Interface mutations in a minibinder against a Nitrospirota DUF1841 family protein

The target is a DUF1841 family protein from Nitrospirota.

Target sequence: MPFYLLKESGMDYLFSKQALSIYFNVWERMKREEDLSGDSELIADAMRAHPEFDSLWPQGEAAFHPQEIDGYVVNPLIHTGLHVAVEKQLFQQDPEEVEVVFKALLEKGVPRHEAIHRIAGLWGNLYFLSVRRGGPLEETVYIEELKLLMEQTENS

Starting binder sequence: MTILEELKAEHLREYEKLEDKLIRMIKNTNVSDPKERRKLARSILKEEANFSKDFKKKAKARLSDADFKEMSDFIDFILAMLFIVLNKLKD

The predicted pose of the binder on its target:
């Protein structure tokens, strides 16, 4: 069963092992306090939010392999890429429901970083299932899950 | 069917068995206890590392260098998908 590239503009590169050099380059430039733009700025912002990954970016493949961090199994490149994917959706308002749900979570007292994590969990599951199955991401399911996330989140 | 295609199919079948084992490990762990959660995470990593290593060794013995690189990338990609799914199931 061949895996197909998704039709989503610009997202697939975030999750490939070949992107390790891109992530390391952004990490180096961020550490040198260089100005970044576009996707590189989003990657750097996500890296700043996850200092627990800092020692991994210069280690090459370690940043693409699963790690135990604070009792959880995480792949640093995949996790960072999911943050960037959600931030791009918010910037582009595509689908529009992402920003609606994001703002609703913030109004309910969910911290911004946690709101991104919750949306990234929904999108990431559907994204990787679609890649496994060789078809497009099921956007109607994503929108339904976003609405459920908003409805099921209690005020804090 | 090529050797590479045969090995990819075999890998997916063996991956399903690994996934079932990992799900059982998660269900049998009190993840609210930080010490138990860390032990679970390390056990998951060990299981996945052994699975990947053993399959890559088998594949290297049967494939050309070019086909082995493709197989190795496939193995790594499937394992990356597992972590997203497993994190979702724990929520």

Every structure and binding effect described here is a computational prediction, not a measurement.

The first variant carries M81E in helix 3 of the binder, where Met81 rests against target Phe128, Val131 and Arg132. Its predicted affinity sinks below that of the starting design, which remains the parent. Glu81 keeps the Phe128 contact and forms a salt bridge with Arg132, but loses Val131. The ion pair probably does not repay the cost of placing a carboxylate against a largely nonpolar patch.

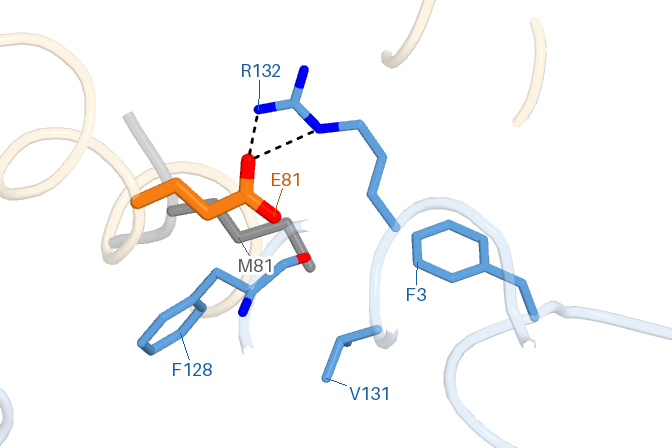
M81E beside target Phe128, Val131 and Arg132, with the old side chain gray, the new one orange and target residues blue. Each close-up shows one of several predicted models, with close polar atoms joined by dashes; the discussion ignores those that don't recur across predictions.

K88E reverses the charge of binder Lys88, which lies against target Asn125. Per the model, the mutation does not appreciably alter affinity, and it is not kept. Glu88 only grazes target Gly121 and Asn125, and binder Phe74 leaves target Phe3, suggesting that neither original contact contributes much.

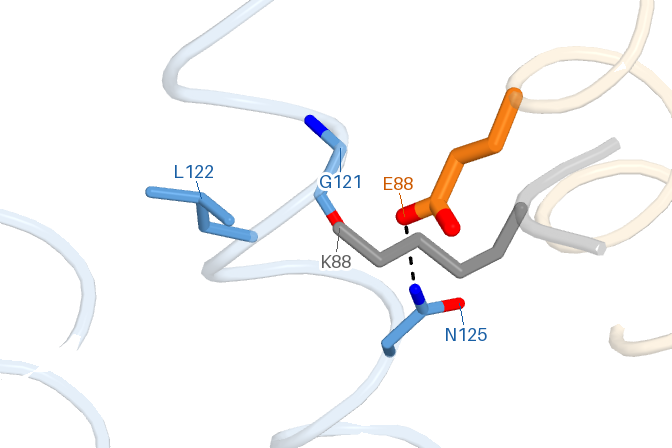
K88E with target Gly121, Leu122 and Asn125.

D73T replaces binder Asp73, a helix 3 residue in marginal contact with target Lys17 and Gln18. With D73T present, the binder's hold on the target is predicted to loosen. Thr73 finds no stable partner, while binder Leu12 and Ile78 reach target Arg132 and binder Phe74 loses target Phe3. The aspartate may offer a useful attraction to Lys17, and a β-branched threonine may also suit the helix poorly.

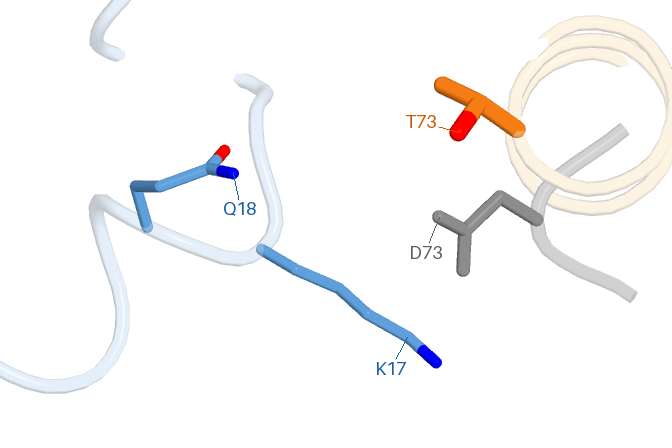
D73T with target Lys17 and Gln18.

R37S+R38S+K88H changes binder Arg37, which contacts target Gly71 and Tyr72, together with Arg38, which meets Gly71, and Lys88, which meets Asn125. The combination is predicted to disfavor complex formation. Ser37 hydrogen-bonds to the Gly71 backbone and Ser38 to target Glu68, His88 merely brushes target Gly121 and Leu122, and binder Leu45 loses target Gln67. Reduced packing and less positive charge near an acidic stretch could be responsible, but the effects cannot be separated.

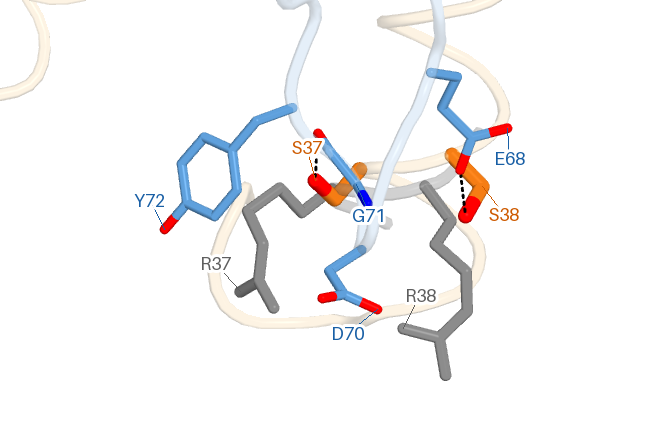
R37S and R38S with target Glu68, Asp70, Gly71 and Tyr72.

L45R alters helix 2, where binder Leu45 sits among target Pro66, Gln67, Glu68 and Val73. Set against the parent, the variant's computed affinity comes out behind. Arg45 retains only Pro66, adding a hydrogen bond to its backbone, and binder Arg37 gains one to the backbone of target Asp70. These bonds apparently cannot replace a compact hydrophobic side chain covering the target's strands.

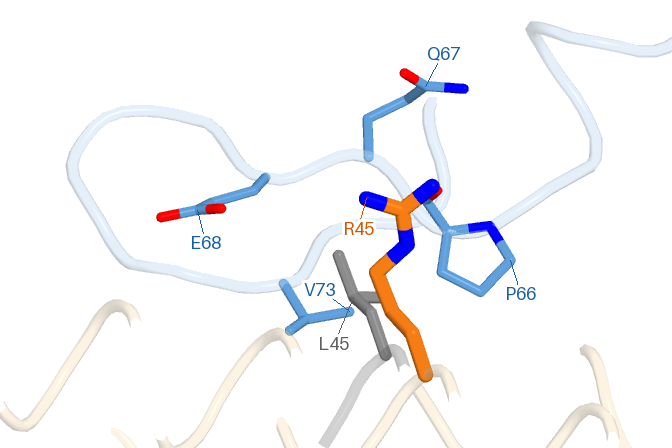
L45R with target Pro66, Gln67, Glu68 and Val73.

M81G removes the binder side chain that lies against target Phe128, Val131 and Arg132. Compared with the parent, its predicted binding is far superior, and the variant becomes the new parent. Gly81 itself scarcely meets Phe128, but binder Phe77 now reaches that ring and binder Ile78 contacts Arg132. Methionine probably acts as a wedge, and its removal may let helix 3 settle closer to the target helix.

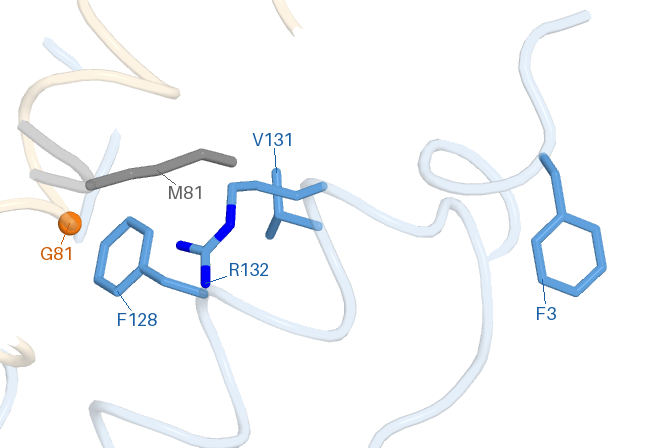
M81G with target Phe3, Phe128, Val131 and Arg132.

K90L replaces binder Lys90, which lies near the end of helix 3 and has no persistent target contact. The variant's predicted affinity rises above the parent's, and the mutation is carried forward. Leu90 and binder Asn87 both engage target Tyr72. Binder Arg37 also bonds to the target Asp70 backbone and binder Arg42 lies closer against target Glu68, although binder Ile84 loses target Ile78. Leucine likely extends the interface by giving the tyrosine ring a nonpolar partner.

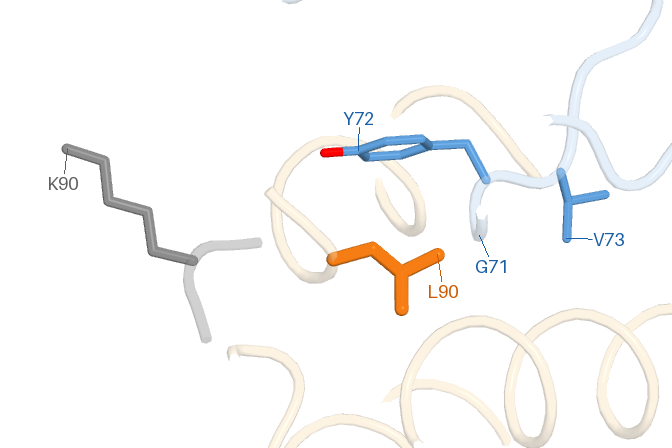
K90L with target Gly71, Tyr72 and Val73, the old binder superimposed on the new pose.

V85P puts proline in helix 3 in place of binder Val85, which only skims target Asn125. Per the model, V85P boosts affinity, and it joins the parent. Pro85 touches Asn125 just as lightly, while binder Leu45 regains target Gln67. The local contacts do not explain the gain. Proline usually disturbs a helix, and here it might bend the last turns into a better fit.

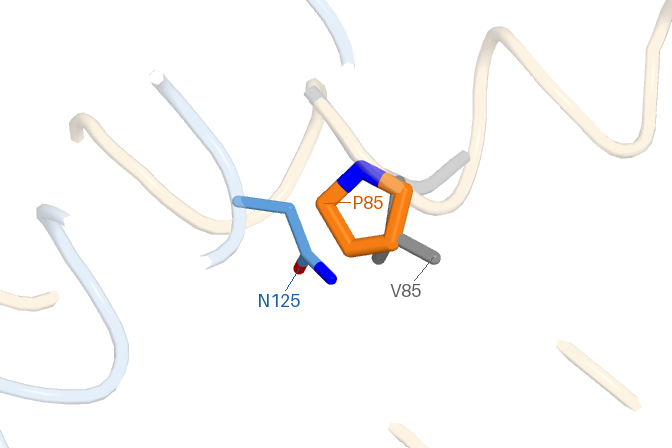
V85P with target Asn125.

G81A adds a methyl group to binder Gly81, which sits at the edge of contact with target Phe128. With this mutation, the binder's hold is expected to loosen greatly, so glycine stays. Ala81 presses against Phe128, and binder Arg42 loses its packing with target Glu68. Together with the methionine and glutamate results, this suggests that even the smallest side chain here obstructs the approach of the two helices.

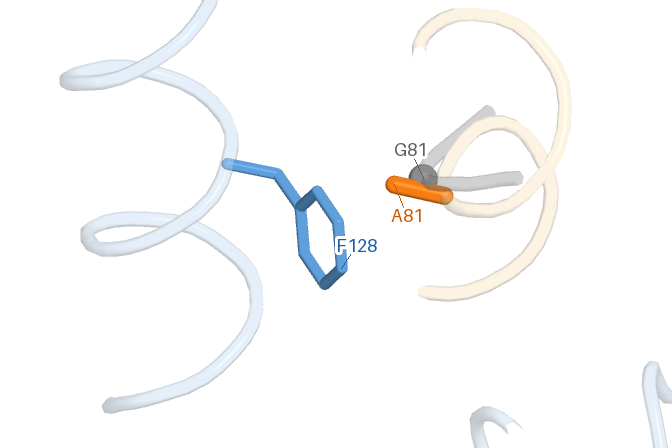
G81A with target Phe128.

I78Y enlarges binder Ile78, which leans on target Arg132. The mutation is predicted to strongly disfavor complex formation. Tyr78 contacts target Val131 and Arg132 and hydrogen-bonds to the Val131 backbone, but binder Leu12 loses Arg132. Despite its added contacts, the ring probably crowds the place where binder helices 1 and 3 meet that arginine.

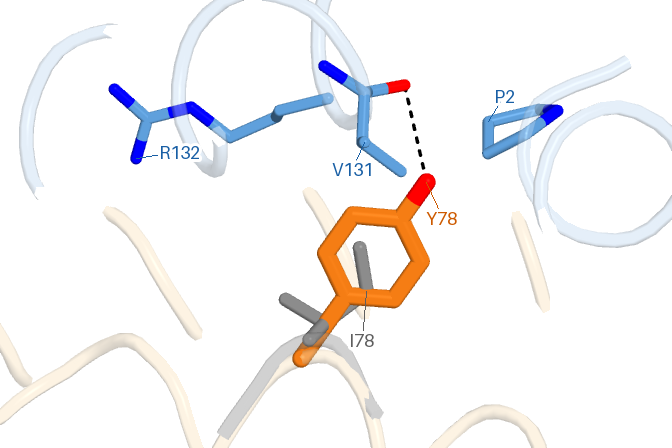
I78Y with target Pro2, Val131 and Arg132.

Y15F+F74Y+P85V changes binder Tyr15, which lies against and hydrogen-bonds to target Arg132, along with Phe74, which contacts target Tyr4, and Pro85, which grazes target Asn125. Its modelled affinity comes out far behind the parent's. Phe15 keeps the packing without the hydrogen bond, Tyr74 leaves Tyr4 and only brushes Arg132, and Val85 stays marginal. Undoing V85P presumably accounts for part of the decline, given that mutation's effect alone. The shares of the two aromatic changes are unresolved.

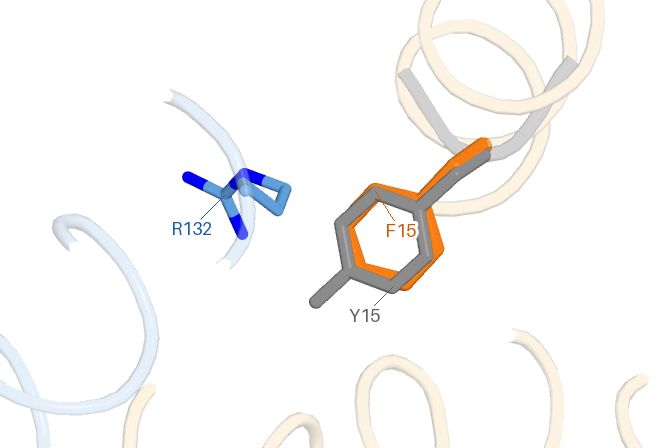
Y15F with target Arg132.

K8W places tryptophan in helix 1 at binder Lys8, which has no lasting contact with the target. Against the parent, its predicted binding is inferior. Trp8 reaches target Phe3, and binder Phe74 and Ile78 gain target Val131, but binder Ala80 loses target Phe64. The bulky ring may shift the binder toward one edge of the site at the expense of the overall fit.

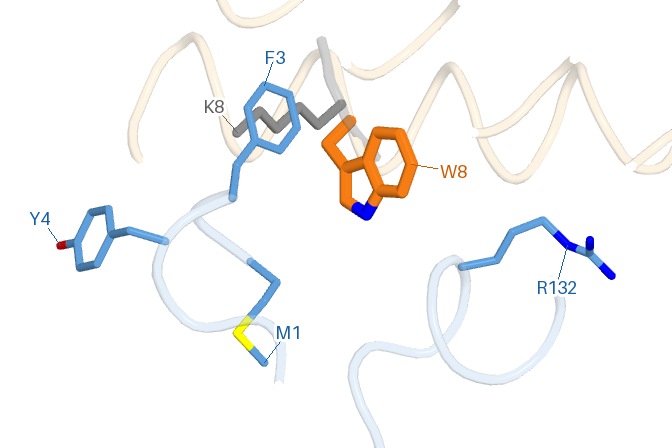
K8W with target Met1, Phe3, Tyr4 and Arg132.

R42D reverses the charge of binder Arg42, which lies along target Glu68 and forms a salt bridge with it. The variant's predicted affinity stays about level with the parent's, and arginine is retained. Asp42 hardly touches Glu68, and binder Arg37 moves its hydrogen bond from the backbone of target Asp70 to that of Gly71. The salt bridge seems to add little, as is common where water competes for the charges.

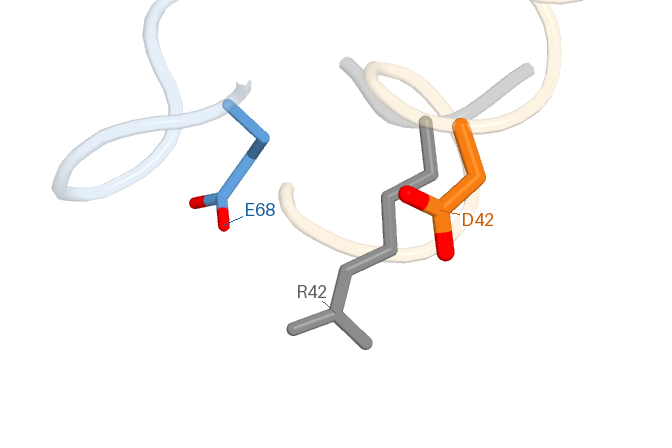
R42D with target Glu68.

F77I replaces binder Phe77, whose ring sits among target Phe15, Phe128 and Val131. Per the model, affinity is essentially unaltered, and the parent stands. Ile77 contacts the same residues, and binder Ile78 gains Val131. This hydrophobic patch appears to accept either an aromatic or a sizeable aliphatic side chain.

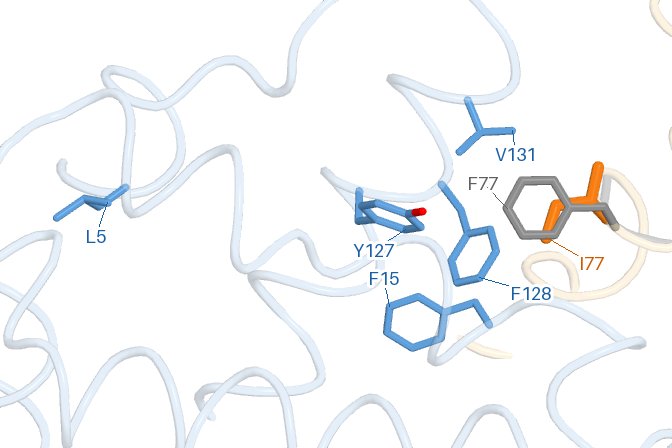
F77I with target Phe15, Tyr127, Phe128 and Val131.

I44M+L45I+A80G spans binder helices 2 and 3. In the parent, Ile44 touches target Val73, Leu45 covers target Pro66 to Glu68 and Val73, and Ala80 meets target Phe64, Ile78 and Phe128. With these mutations, the binder's hold is predicted to tighten, and all three are carried forward. Ile45 preserves the leucine's contacts, while Met44 and Gly80 touch the target only lightly. Binder Asp76 gains packing against target Lys17, and binder Phe77 extends to target Asp12 and Ser16. Gly80 might allow a closer approach, as proposed for Gly81, but no variant isolates it.

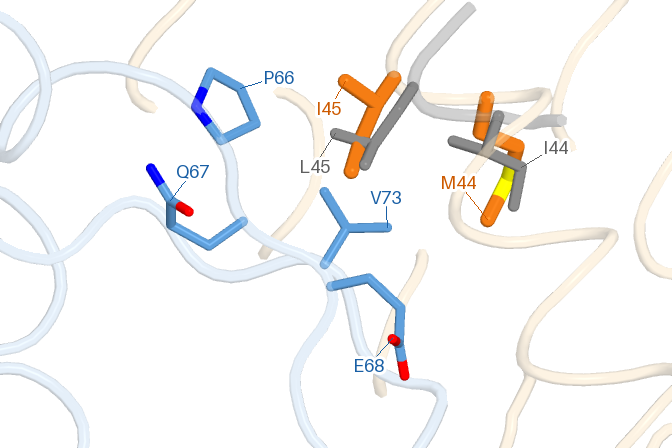
L45I and I44M with target Pro66, Gln67, Glu68 and Val73.

Y15Q+A41R+F77T changes binder Tyr15, hydrogen-bonded to target Arg132, along with Ala41, next to target Glu68, and Phe77, now surrounded by target Asp12, Phe15, Ser16, Tyr127, Phe128 and Val131. In the prediction, the combination disfavors complex formation. Arg41 forms a salt bridge with Glu68 and reaches target Gly71 to Val73, and binder Glu19 pairs with Arg132. However, Gln15 only skims Arg132, and Thr77 keeps just faint contact with Phe128 and Val131. Lost packing at binder positions 15 and 77 plausibly outweighs the new ion pairs, though no single mutation can be blamed.

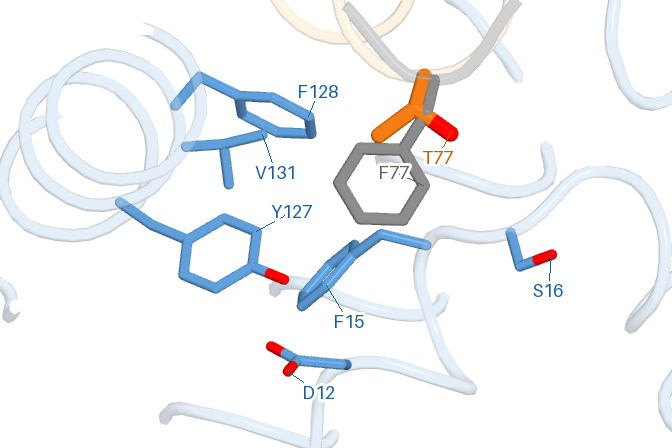
F77T with target Asp12, Phe15, Ser16, Tyr127, Phe128 and Val131.

R38Y replaces binder Arg38, which in this parent rests against target Glu68. The variant's computed affinity comes out about even with the parent's, and it is not adopted. Tyr38 keeps the contact, binder Arg42 loses its salt bridge to Glu68, and binder Arg37 again switches from target Asp70 to Gly71. As with R42D, charge pairing at Glu68 appears dispensable.

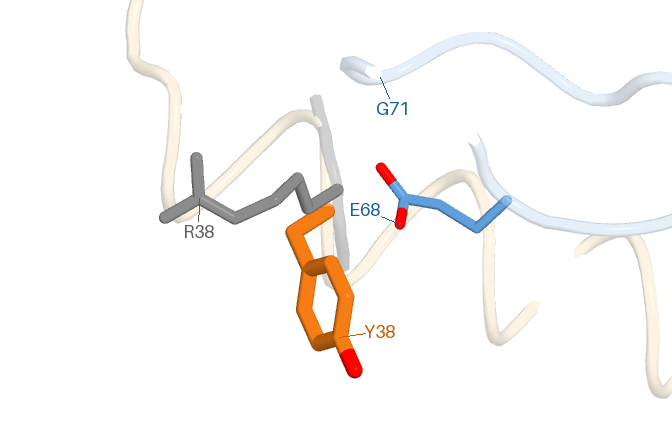
R38Y with target Glu68 and Gly71.

R37M+D76M+I84Y changes binder Arg37, bonded to the target Asp70 backbone, along with Asp76, salt-bridged to target Lys17 beside Phe64, and Ile84, nestled among target Leu82, Gly121, Gly124, Asn125 and Phe128. Its predicted binding is far inferior to the parent's. Met37 contacts target Gly71 and Tyr72, and Met76 stays against Lys17 and Phe64, but the polar bonds are gone. Tyr84 hydrogen-bonds to the Gly121 backbone and reaches target Ala120 while leaving Gly124, Asn125 and Phe128. Binder Asp73 and Phe77 also lose contacts. Both the missing bonds and an oversized ring at position 84 may contribute.

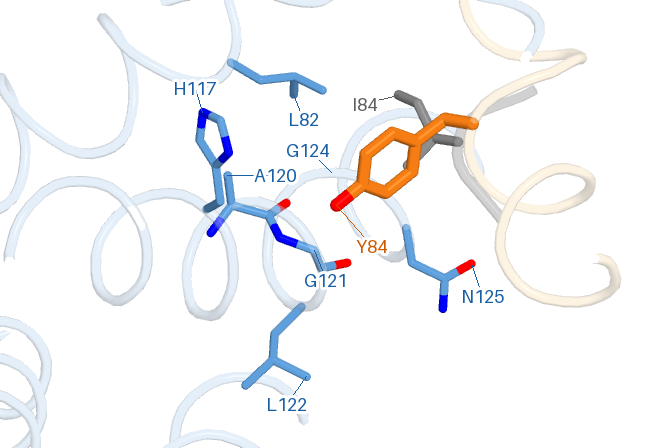
I84Y with target Leu82, Ala120, Gly121, Gly124 and Asn125.

The best design overall carries I44M+L45I+A80G+M81G+V85P+K90L. It is predicted to bind far better than the starting design, and its interface is modelled with confidence.

Final binder sequence: MTILEELKAEHLREYEKLEDKLIRMIKNTNVSDPKERRKLARSMIKEEANFSKDFKKKAKARLSDADFKEMSDFIDFILGGLFIPLNKLLD

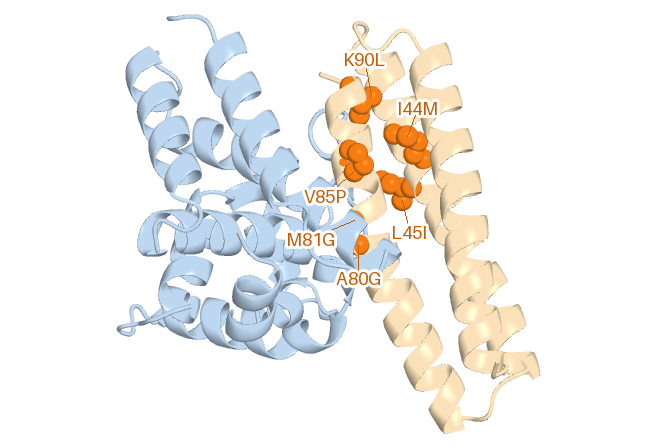
The final complex, with the target pale blue, the binder pale orange and side chains that differ from the start as orange spheres.

The predictions favor a binder whose helix 3 fits closely against the target around Phe128. The clearest preference is for glycine at binder position 81, where methionine, glutamate and even alanine fare much worse. Glycine at 80 is supported only as part of a combination. Around these glycines, hydrophobic binder residues carry the interface: phenylalanine or isoleucine at 77, and isoleucine at 78 and 84. On the target's strands, the predictions favor leucine or isoleucine at binder position 45, over Pro66 and Val73, and leucine at 90, against Tyr72. Proline is preferred to valine at binder position 85, for reasons the contacts leave open.

The favored design also keeps polar links from binder Tyr15 to target Arg132, Asp73 to Gln18, and Asp76 to Lys17, although of these binder residues only Asp73 is varied alone. Positive charge at binder position 38, 42 or 88 appears individually dispensable. The predictions argue against glutamate at 81, arginine at 45, and large rings at 8, 78 and possibly 84. On this target, an added salt bridge or hydrogen bond is not expected to help when it costs close nonpolar fit.